Reshaping a minibinder for a Replication factor A domain

A phenylalanine on a short stretch of helix stands out in this site, among leucines and acidic side chains. It belongs to our target, a Replication factor A C-terminal domain-containing protein from Thalictrum thalictroides. The binder has 65 residues, forming two helices and a tail. All structures and binding changes here are computed, not measured.

Target sequence: MAFNNTTPPTKSGTKRTLHQQSITPISEIAPRIAEAIKPFSIVCEATITAVHHDQGFLYDACTGCTKAVSKRGGSYWCYKCKELVDEPDIRLRIQFEIEDETAKQDITVFEEQAKKLLGKSLNDLLDLSAQENGKTLVNEALDQIVGKRLRFYIRISEFNLTNPDSPPTAQKFSEATEKEAKNPKQN

Starting binder: QSEDEDEDFLLFMRAFIRLLRKHFKHRGVNPQAMENLFWLLIQSNKQQDKDDRRYFYYYYDDDDQ

This is the structural model for those sequences.
């Protein structure tokens, strides 16, 4: 019996499936960036090994589209919306390192994915930051994600093609494929 | 030159006020909490300024779906 891909051709609310993408070893990212002339997306399965605390967790976001704004004159500019943004939103962004059997890679996640990953909102992190020992409390909260093995859906943007040392964005993540039990003994 | 520095300082202070409003909304704020949030904003601003200088046209890359 052939379902002829029973997914209807309609685009109204139909979810795209990502199971058709093969897993890319992290070591292949750099060569593929070097060869690419257009943006592309990949799927990596990897473990979070470190959160980059020195990068902070805030960014100024356009109120219309949520992309980062840049300073311009006495205000901010959104390149996507092509307008000044006088009072940007403050939103959550974290950067961390992931690793598979082949290599390491820094990635960035923005507010929606960061909240899911941390189990904490921006306001939760601000509340921690404001307490006595706030820096330690925030770093401990951020470090809770270290050791998680996930499937990352990573976008290699035009910026990444021209700036290969810039961390790409994981646009989403899901449970990684089940493997042999991760050995809790390490080093 | 000095106008650019004054504008950057004003933008930073406005961002700091927004951060305080977001967190403390009519509640008491102790000096340590204000200091912690001030340095958090400094740290985050340095990273965003670095990103902005590297790739302006990435803000034109529209992958909205």
């Amino acid at each position: 019996m052939a379902f002829n891909n029973t997914t209807p051709p309609t685009k109204s609310g139909t979810k795209r499936t990502l199971h058709q993408q093969s897993i890319t070893p992290i070591s292949e990212i750099a060569p593929r960036i070097a060869e690419a002339i257009k943006p592309f997306s990949i799927v990596c399965e990897a473990t979070i090994t470190a959160v980059h605390h020195d990068q902070g967790f805030l960014y100024d976001a356009c109120t219309g589209c949520t992309k980062a704004v840049s300073k311009r004159g006495g205000s901010y500019w959104c390149y996507k919306c092509k307008e000044l943004v006088d009072e940007p939103d403050i939103r959550l962004r974290i950067q961390f390192e992931i690793e598979d059997e082949t290599a390491k890679q820094d990635i960035t996640v923005f507010e929606e994915q960061a909240k899911k990953l941390l189990g904490k909102s921006l306001n939760d992190l601000l509340d921690l930051s404001a307490q006595e020992n706030g820096k330690t409390l925030v770093n401990e909260a951020l470090d809770q994600i270290v050791g998680k093995r996930l499937r990352f859906y990573i976008r290699i943007s035009e910026f990444n093609l021209t700036n290969p040392d810039s961390p790409p964005t994981a646009q989403k993540f899901s449970e990684a494929t089940e493997k042999e039990a991760k050995n809790p003994k390490q080093n | 030159q000095s106008e650019d520095e004054d504008e950057d300082f004003l933008l930073f202070m406005r961002a700091f006020i927004r951060l305080l409003r977001k967190h403390f909304k009519h509640r008491g704020v102790n000096p340590q909490a204000m200091e912690n949030l001030f340095w958090l904003l400094i740290q985050s601003n340095k990273q965003q300024d670095k990103d902005d200088r590297r790739y302006f046209y990435y803000y034109y890359d529209d992958d909205d779906q």

Each step alters the reference, the best design so far, which begins as the starting binder. Changed residues are the binder's, and the residues they touch are the target's.

1. We begin with p.Leu11Tyr, p.Ser44Tyr and p.Tyr55Lys. On the first helix, Leu11 rests against Lys71 and Gly74 through Tyr76. On the second, Ser44 hydrogen-bonds to Leu58's backbone, while the tail's Tyr55 grazes Phe159. Against the target, this form is predicted to perform worse than the reference. No reliable pose emerges, perhaps because the new rings are too bulky.

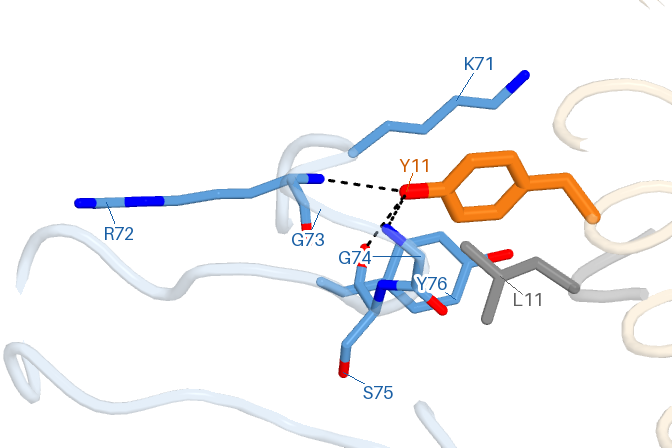
p.Leu11Tyr beside target Lys71 through Tyr76, with old side chains gray, new ones orange and target residues blue. Each close-up shows one of several predicted models, with close polar atoms joined by dashes; the text goes by what most predictions agree on, which may be fewer bonds.

2. Next come p.Asp8Asn, p.His26Arg and p.Gln32Val. Asp8 brushes Lys71, and the others have no lasting partner. On this prediction, the trio would make binding stronger, and it becomes the reference. Arg26, on the first helix, hydrogen-bonds to Asn123 and forms a salt bridge with Asp127. Its reach and charge plausibly explain the gain, as Asn8 and Val32 touch only lightly.

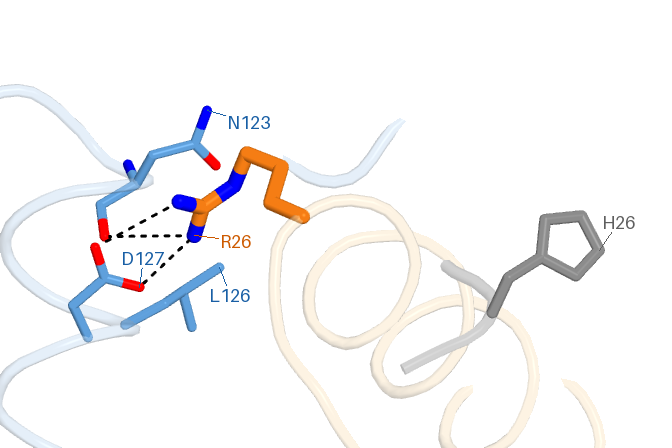
p.His26Arg near target Asn123, Leu126 and Asp127.

3. This step combines p.Leu37Phe, p.Leu40Asn and p.Tyr55Leu. On the second helix, Leu37 skims Leu126 and Ser129, and Leu40 sits against Phe57 and Leu58. Tyr55 grazes Tyr79 and Phe159. Predicted annotation: strongly affinity-reducing. The model cannot place the binder with confidence. Polar asparagine may be a poor match for Leu40's greasy patch.

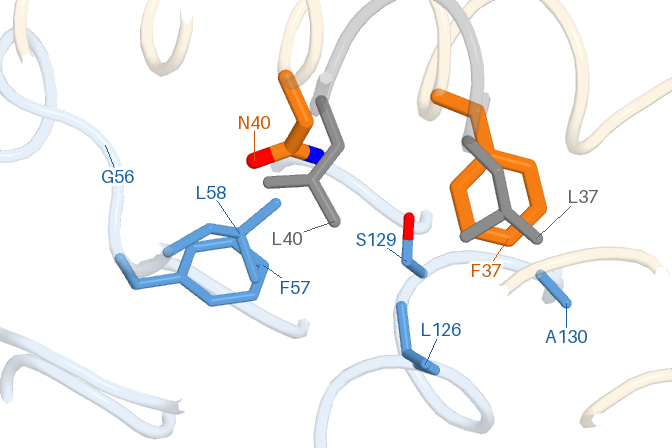
p.Leu40Asn and p.Leu37Phe by target Phe57, Leu58 and Leu126.

4. Now we try p.Glu7Leu, p.Leu11Val and p.Asp63Leu. Glu7 lies on Gly73 and Gly74, Leu11 on the stretch leading to Tyr76, and Asp63 is free. This form is predicted to perform far worse than the reference, with no settled pose. Valine may be too short to replace Leu11.

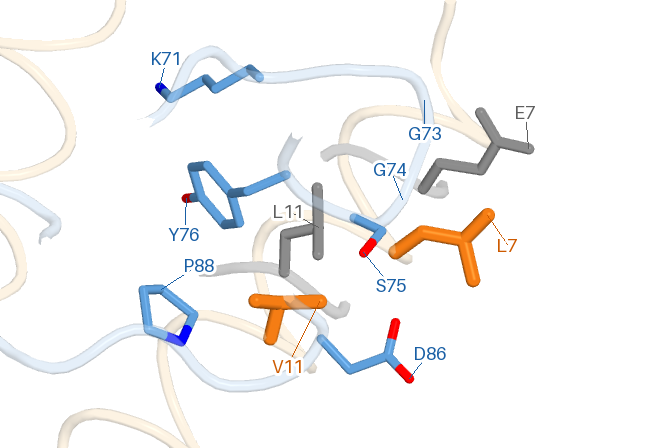
p.Leu11Val and p.Glu7Leu near target Gly73, Gly74 and Tyr76.

5. Here p.Lys22Arg joins p.Asp63Gln. Lys22 leans from the first helix onto Leu122 and Leu126, while Asp63 has no stable contact. On this prediction, binding would be stronger, and both changes carry forward. Arg22 stays on Leu122 and adds hydrogen bonds to Asn123 and Ile90's backbone. Its broad guanidinium tip probably matters most, since Gln63 only brushes Lys67.

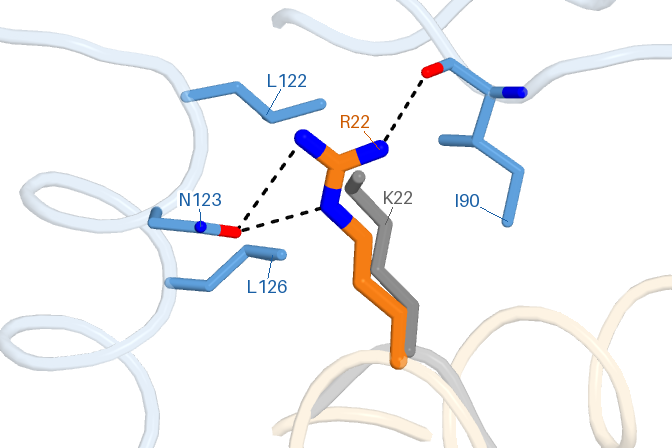
p.Lys22Arg among target Ile90, Leu122, Asn123 and Leu126.

6. The changes are p.Leu19Phe, p.Asp62Tyr and p.Gln65Leu. Leu19, midway along the first helix, nestles against Leu58, Ile90 and Leu126. The two tail residues hold nothing. Predicted annotation: strongly affinity-reducing. No dependable pose is found, which suggests that a rigid ring fits this hydrophobic cluster badly.

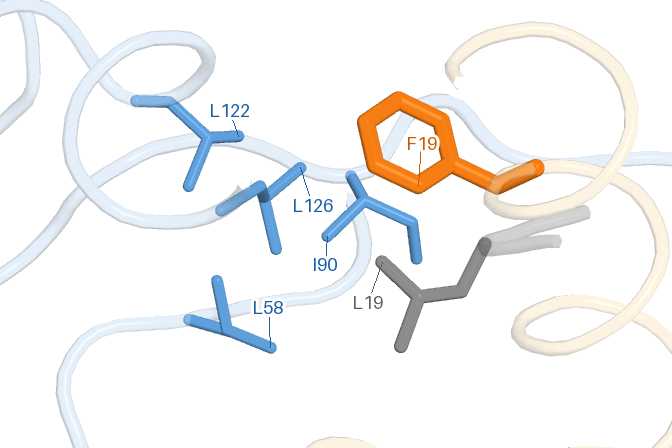
p.Leu19Phe facing target Leu58, Ile90, Leu122 and Leu126.

7. Consider p.Ala33Gly, p.Leu37Tyr and p.Tyr58Phe. Ala33 meets Ala130, Leu37 skims Leu126 and Ser129, and the tail's Tyr58 grazes Phe159. Against the target, the modelled form performs far worse than the reference, and its placement is uncertain. Glycine may loosen the second helix, or tyrosine's hydroxyl may lack a partner.

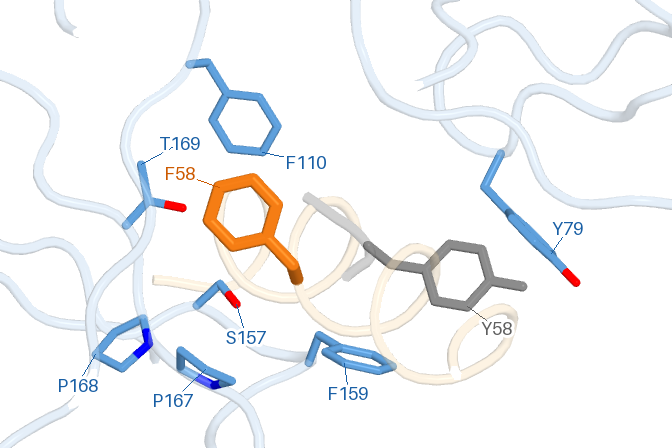
p.Tyr58Phe, overlaid on the earlier pose, near target Tyr79 and Phe159.

8. This step pairs p.Val32Gln with p.Phe56Lys. Val32 lightly touches Ala130, Gln131 and Glu132, and the tail's Phe56 brushes Phe159. On this prediction, binding would be little different, so the reference stays. Gln32 remains peripheral and Lys56 just reaches Tyr79. Restoring glutamine at no apparent cost hints that Val32 contributed little in step 2.

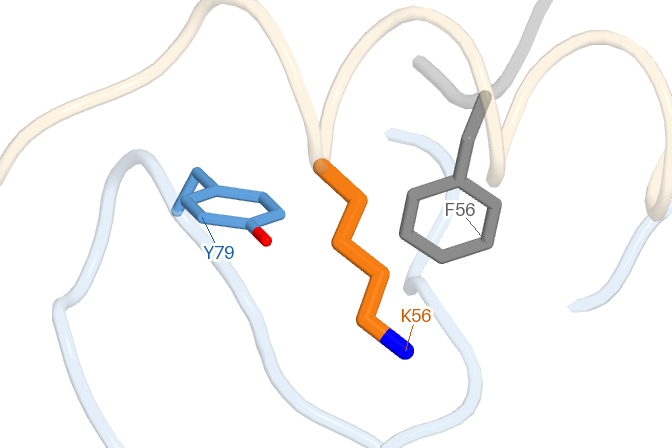
p.Phe56Lys beside target Tyr79.

9. Next are p.Leu11Ile, p.Leu19Met and p.Arg53His. Leu11 lies by Tyr76, Leu19 fills the cluster around Leu58, and Arg53 grazes Phe159. Predicted annotation: strongly affinity-reducing. There is no convincing pose. Both leucine replacements remain hydrophobic, so shape may matter as much as greasiness.

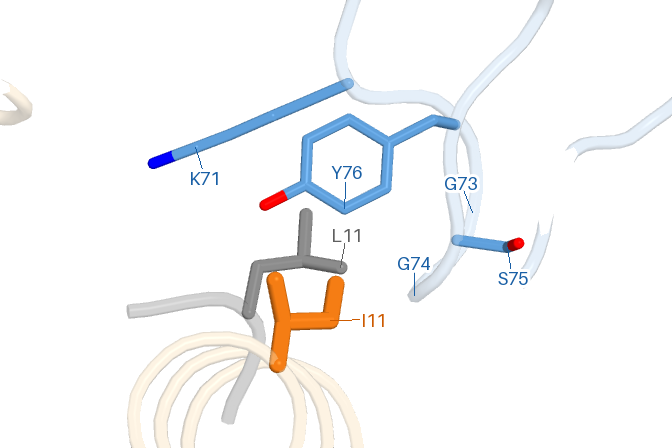
p.Leu11Ile against target Lys71 and Gly73 through Tyr76.

10. We turn to p.Leu19Ala, p.Arg27Asn and p.Leu41Ile. Leu19 contacts Leu58, Ile90 and Leu126, Arg27 pairs with Asp127, and Leu41 skims Leu58. This form is expected to perform far worse than the reference, and it docks unreliably. Alanine would probably leave a cavity, and asparagine cannot keep the salt bridge.

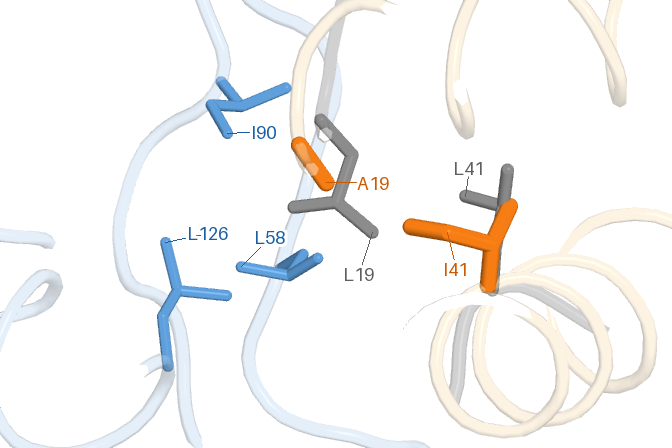
p.Leu19Ala and p.Leu41Ile near target Leu58, Ile90 and Leu126.

11. The set here is p.Glu7Val, p.Arg14Asn and p.Arg54Glu. Glu7 covers Gly73 and Gly74. Arg14 pairs with Glu87 and bonds to the backbones of Gly74 and Asp86, while Arg54 brushes Asp165 and Ser166. On this prediction, binding would be about the same, and the reference stands. Val7 keeps Gly73, Asn14 lets go, and Glu54 settles on Phe159. Arg14's bonds seem dispensable, or their loss is offset.

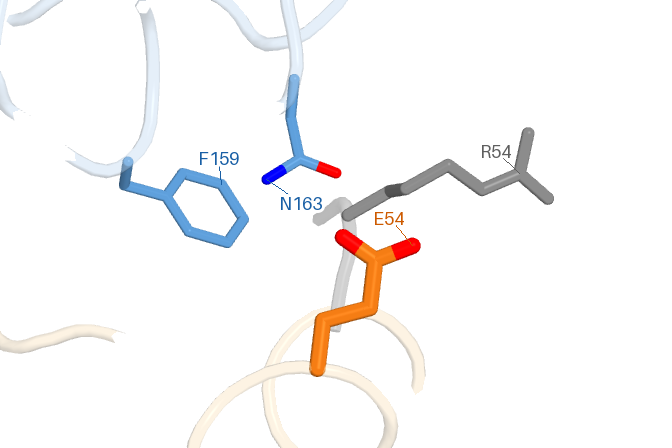
p.Arg54Glu by target Phe159 and Asn163.

12. Three first-helix changes follow: p.Glu7Arg, p.Leu19Val and p.Arg22Leu. Glu7 rests on the glycine pair, Leu19 sits in its cluster, and Arg22 bonds to Ile90 and Asn123. Predicted annotation: strongly affinity-reducing. No pose is trustworthy. Leucine cannot supply Arg22's side-chain hydrogen bonds, and valine may underfill Leu19's space.

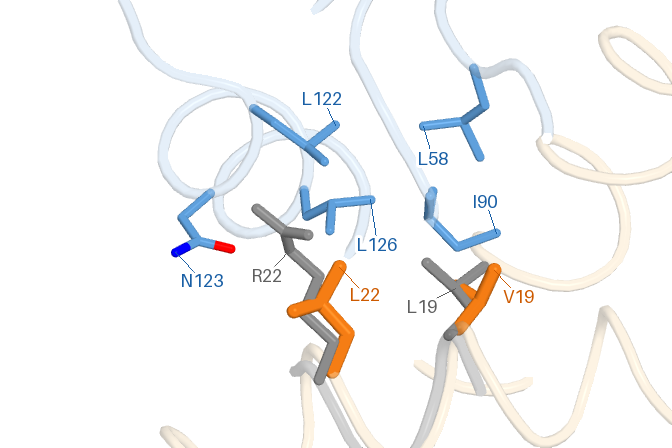
p.Arg22Leu and p.Leu19Val near target Leu58, Ile90 and Asn123.

13. Now p.Arg18Tyr comes with p.Gln43Ala. Arg18, on the first helix, forms salt bridges with Asp60 and Glu87 and lies against Pro88 and Ile90. Gln43 touches Asp54 and bonds to His53's backbone. Against the target, this form is predicted to perform far worse than the reference. With no clear pose, the cause could be tyrosine's bulk or the loss of Gln43's contacts.

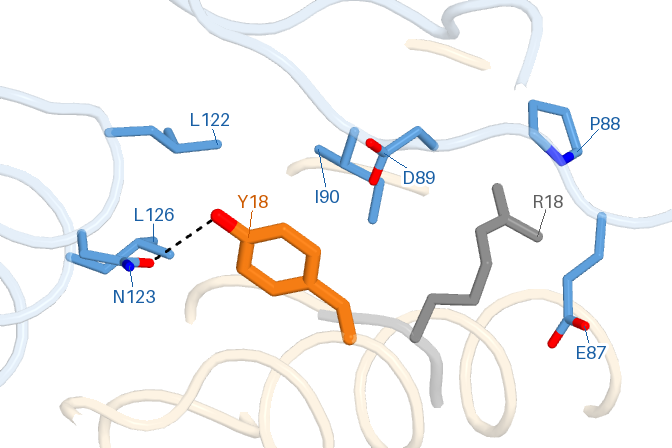
p.Arg18Tyr near target Glu87, Pro88 and Ile90.

14. This step makes p.Ala15Val, p.Arg54Glu and p.Tyr60Ala. Ala15 just reaches Tyr76 and Ile90, Arg54 brushes Asp165 and Ser166, and Tyr60 has no regular partner. On this prediction, binding would be much weaker. Val15 presses on Ile90, Glu54 is unengaged, Ala60 skims the surface, and the binder's Arg14 loses Glu87. Step 11 tolerates both Glu54 and that loss, so crowding by valine is possible, but the contacts give no clear answer.

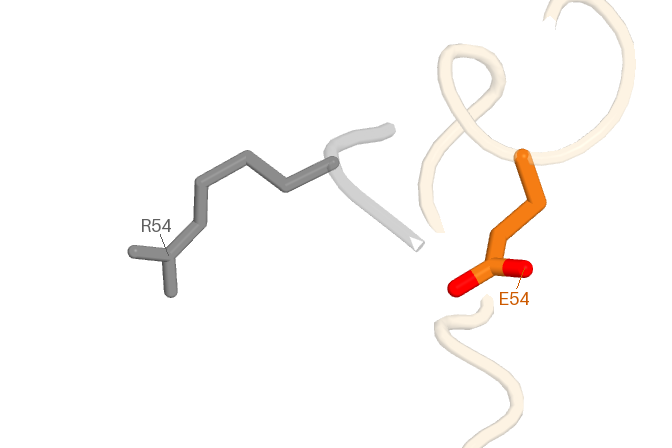
p.Arg54Glu, with no target residue close enough to draw.

15. Take p.Arg18Leu, p.Leu37Phe and p.Tyr55Gly together. Arg18 bridges Asp60 and Glu87, Leu37 skims Leu126 and Ser129, and Tyr55 holds nothing steadily. Predicted annotation: strongly affinity-enhancing, making this the new reference. The binder shifts. Leu18 lies on Glu87 and Pro88, Phe37 covers Leu126, Ser129 and Ala130, and Gly55 grazes Phe159. The binder's Asn45 now bonds to Asp60, and its Asn30 to Ala130's backbone. Fuller hydrophobic packing probably helps, though no change is isolated. Phe37's presence here points to its companions as the problem in step 3.

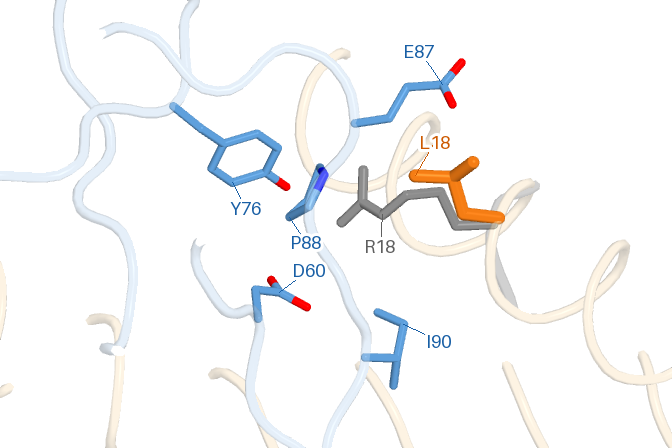
p.Arg18Leu among target Asp60, Tyr76, Glu87, Pro88 and Ile90.

16. Next come p.Glu7Lys, p.Leu19Tyr and p.Ser44Pro. Glu7 touches Gly74, Leu19 meets Leu58 and Leu126, and Ser44 bonds to the backbones of Phe57 and Leu58. The modelled form performs far worse than the reference, without a secure pose. Proline lacks serine's hydroxyl and may kink the helix, while tyrosine may misfit the cluster.

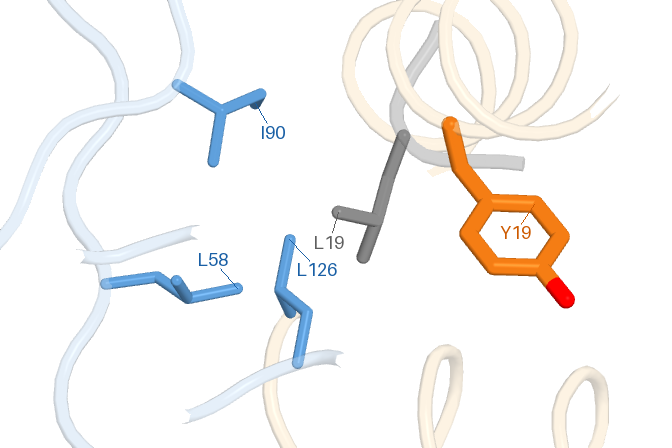
p.Leu19Tyr, overlaid on the earlier pose, near target Leu58, Ile90 and Leu126.

17. The changes are p.Arg27Lys, p.Gln48Ala and p.Tyr58Lys. Arg27 pairs with Asp127, Gln48 bonds to the backbones of Asp60 and Val69, and Tyr58 brushes Tyr79. On this prediction, binding would hardly differ, and the reference is kept. Lys27 still touches Asp127, Ala48 barely reaches Arg93, and Lys58 rests on Tyr79. New contacts from the binder's Trp39 and Tyr60 may balance the lost bonds.

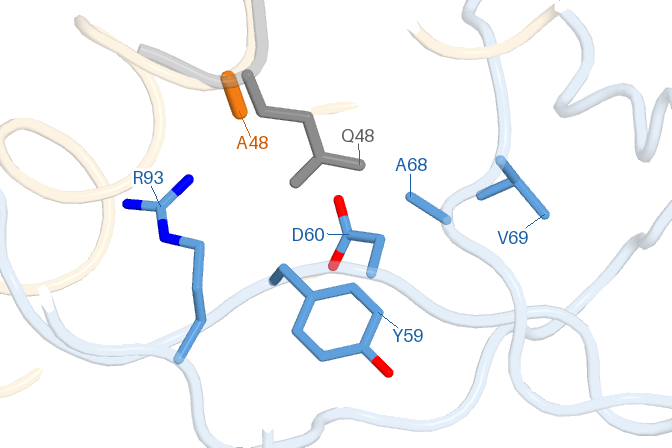
p.Gln48Ala near target Tyr59, Asp60, Val69 and Arg93.

18. Here p.Asp52His accompanies p.Tyr59Asn. Asp52, late in the second helix, bonds to Ser70 and Lys71's backbone. The binder's Tyr59 lies against Glu158 and Phe159. Predicted annotation: strongly affinity-reducing. His52 keeps the backbone bond but not the bond to Ser70, and Asn59 scarcely reaches Phe159. The binder's Asn45 and Gln48 also lose contacts with Asp60. Lost aromatic packing and a weakened polar network may both contribute.

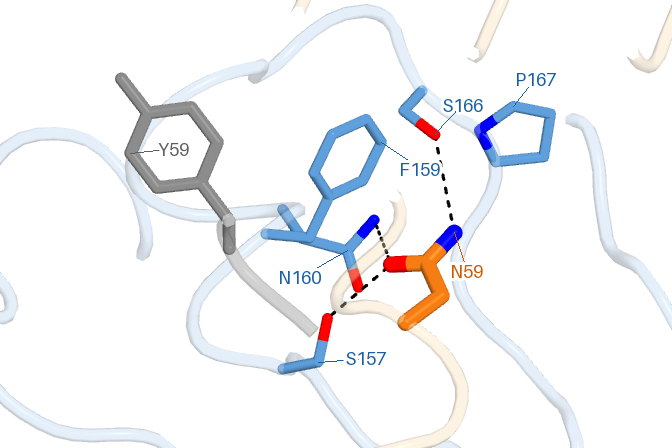
p.Tyr59Asn near target Ser157, Phe159 and Asn160.

The best design comes from step 15 and also carries the changes from steps 2 and 5. It has a confident modelled interface and is predicted to bind far better than the start.

Final binder: QSEDEDENFLLFMRAFILLLRRHFKRRGVNPVAMENFFWLLIQSNKQQDKDDRRGFYYYYDDQDQ

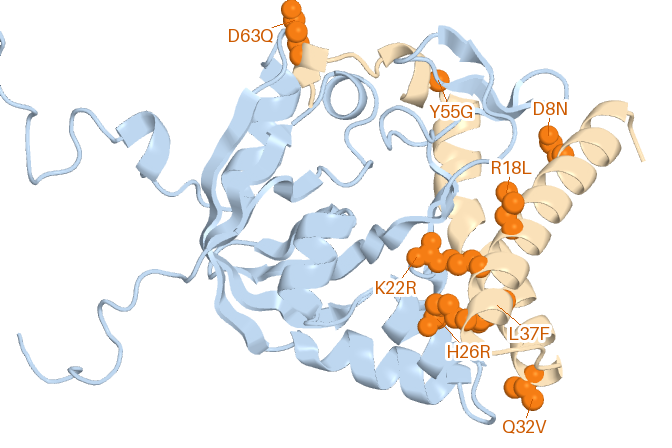
The final complex, with the target pale blue, the binder pale orange and changed side chains as orange spheres.

So what does this target want? The predictions favor a hydrophobic center, with binder Leu19 and Leu40 on target Leu58, Phe37 on target Leu126, and Leu11 by target Tyr76. Binder Leu18 suits target Pro88 in the shifted pose. Around that center, they favor arginines at binder positions 22 and 26, reaching target Asn123 and, for Arg26, Asp127. Binder Ser44 and Asp52 offer compact hydrogen-bonding groups, and binder Tyr59 lays a ring against target Phe159. Binder positions 14, 32, 48 and 56 look more forgiving.

The predictions argue against replacing binder Leu11 or Leu19, even with similar residues, against a polar residue at 40, and against bulk or proline at 44. Because every step bundles changes, these single-position lessons remain inferences.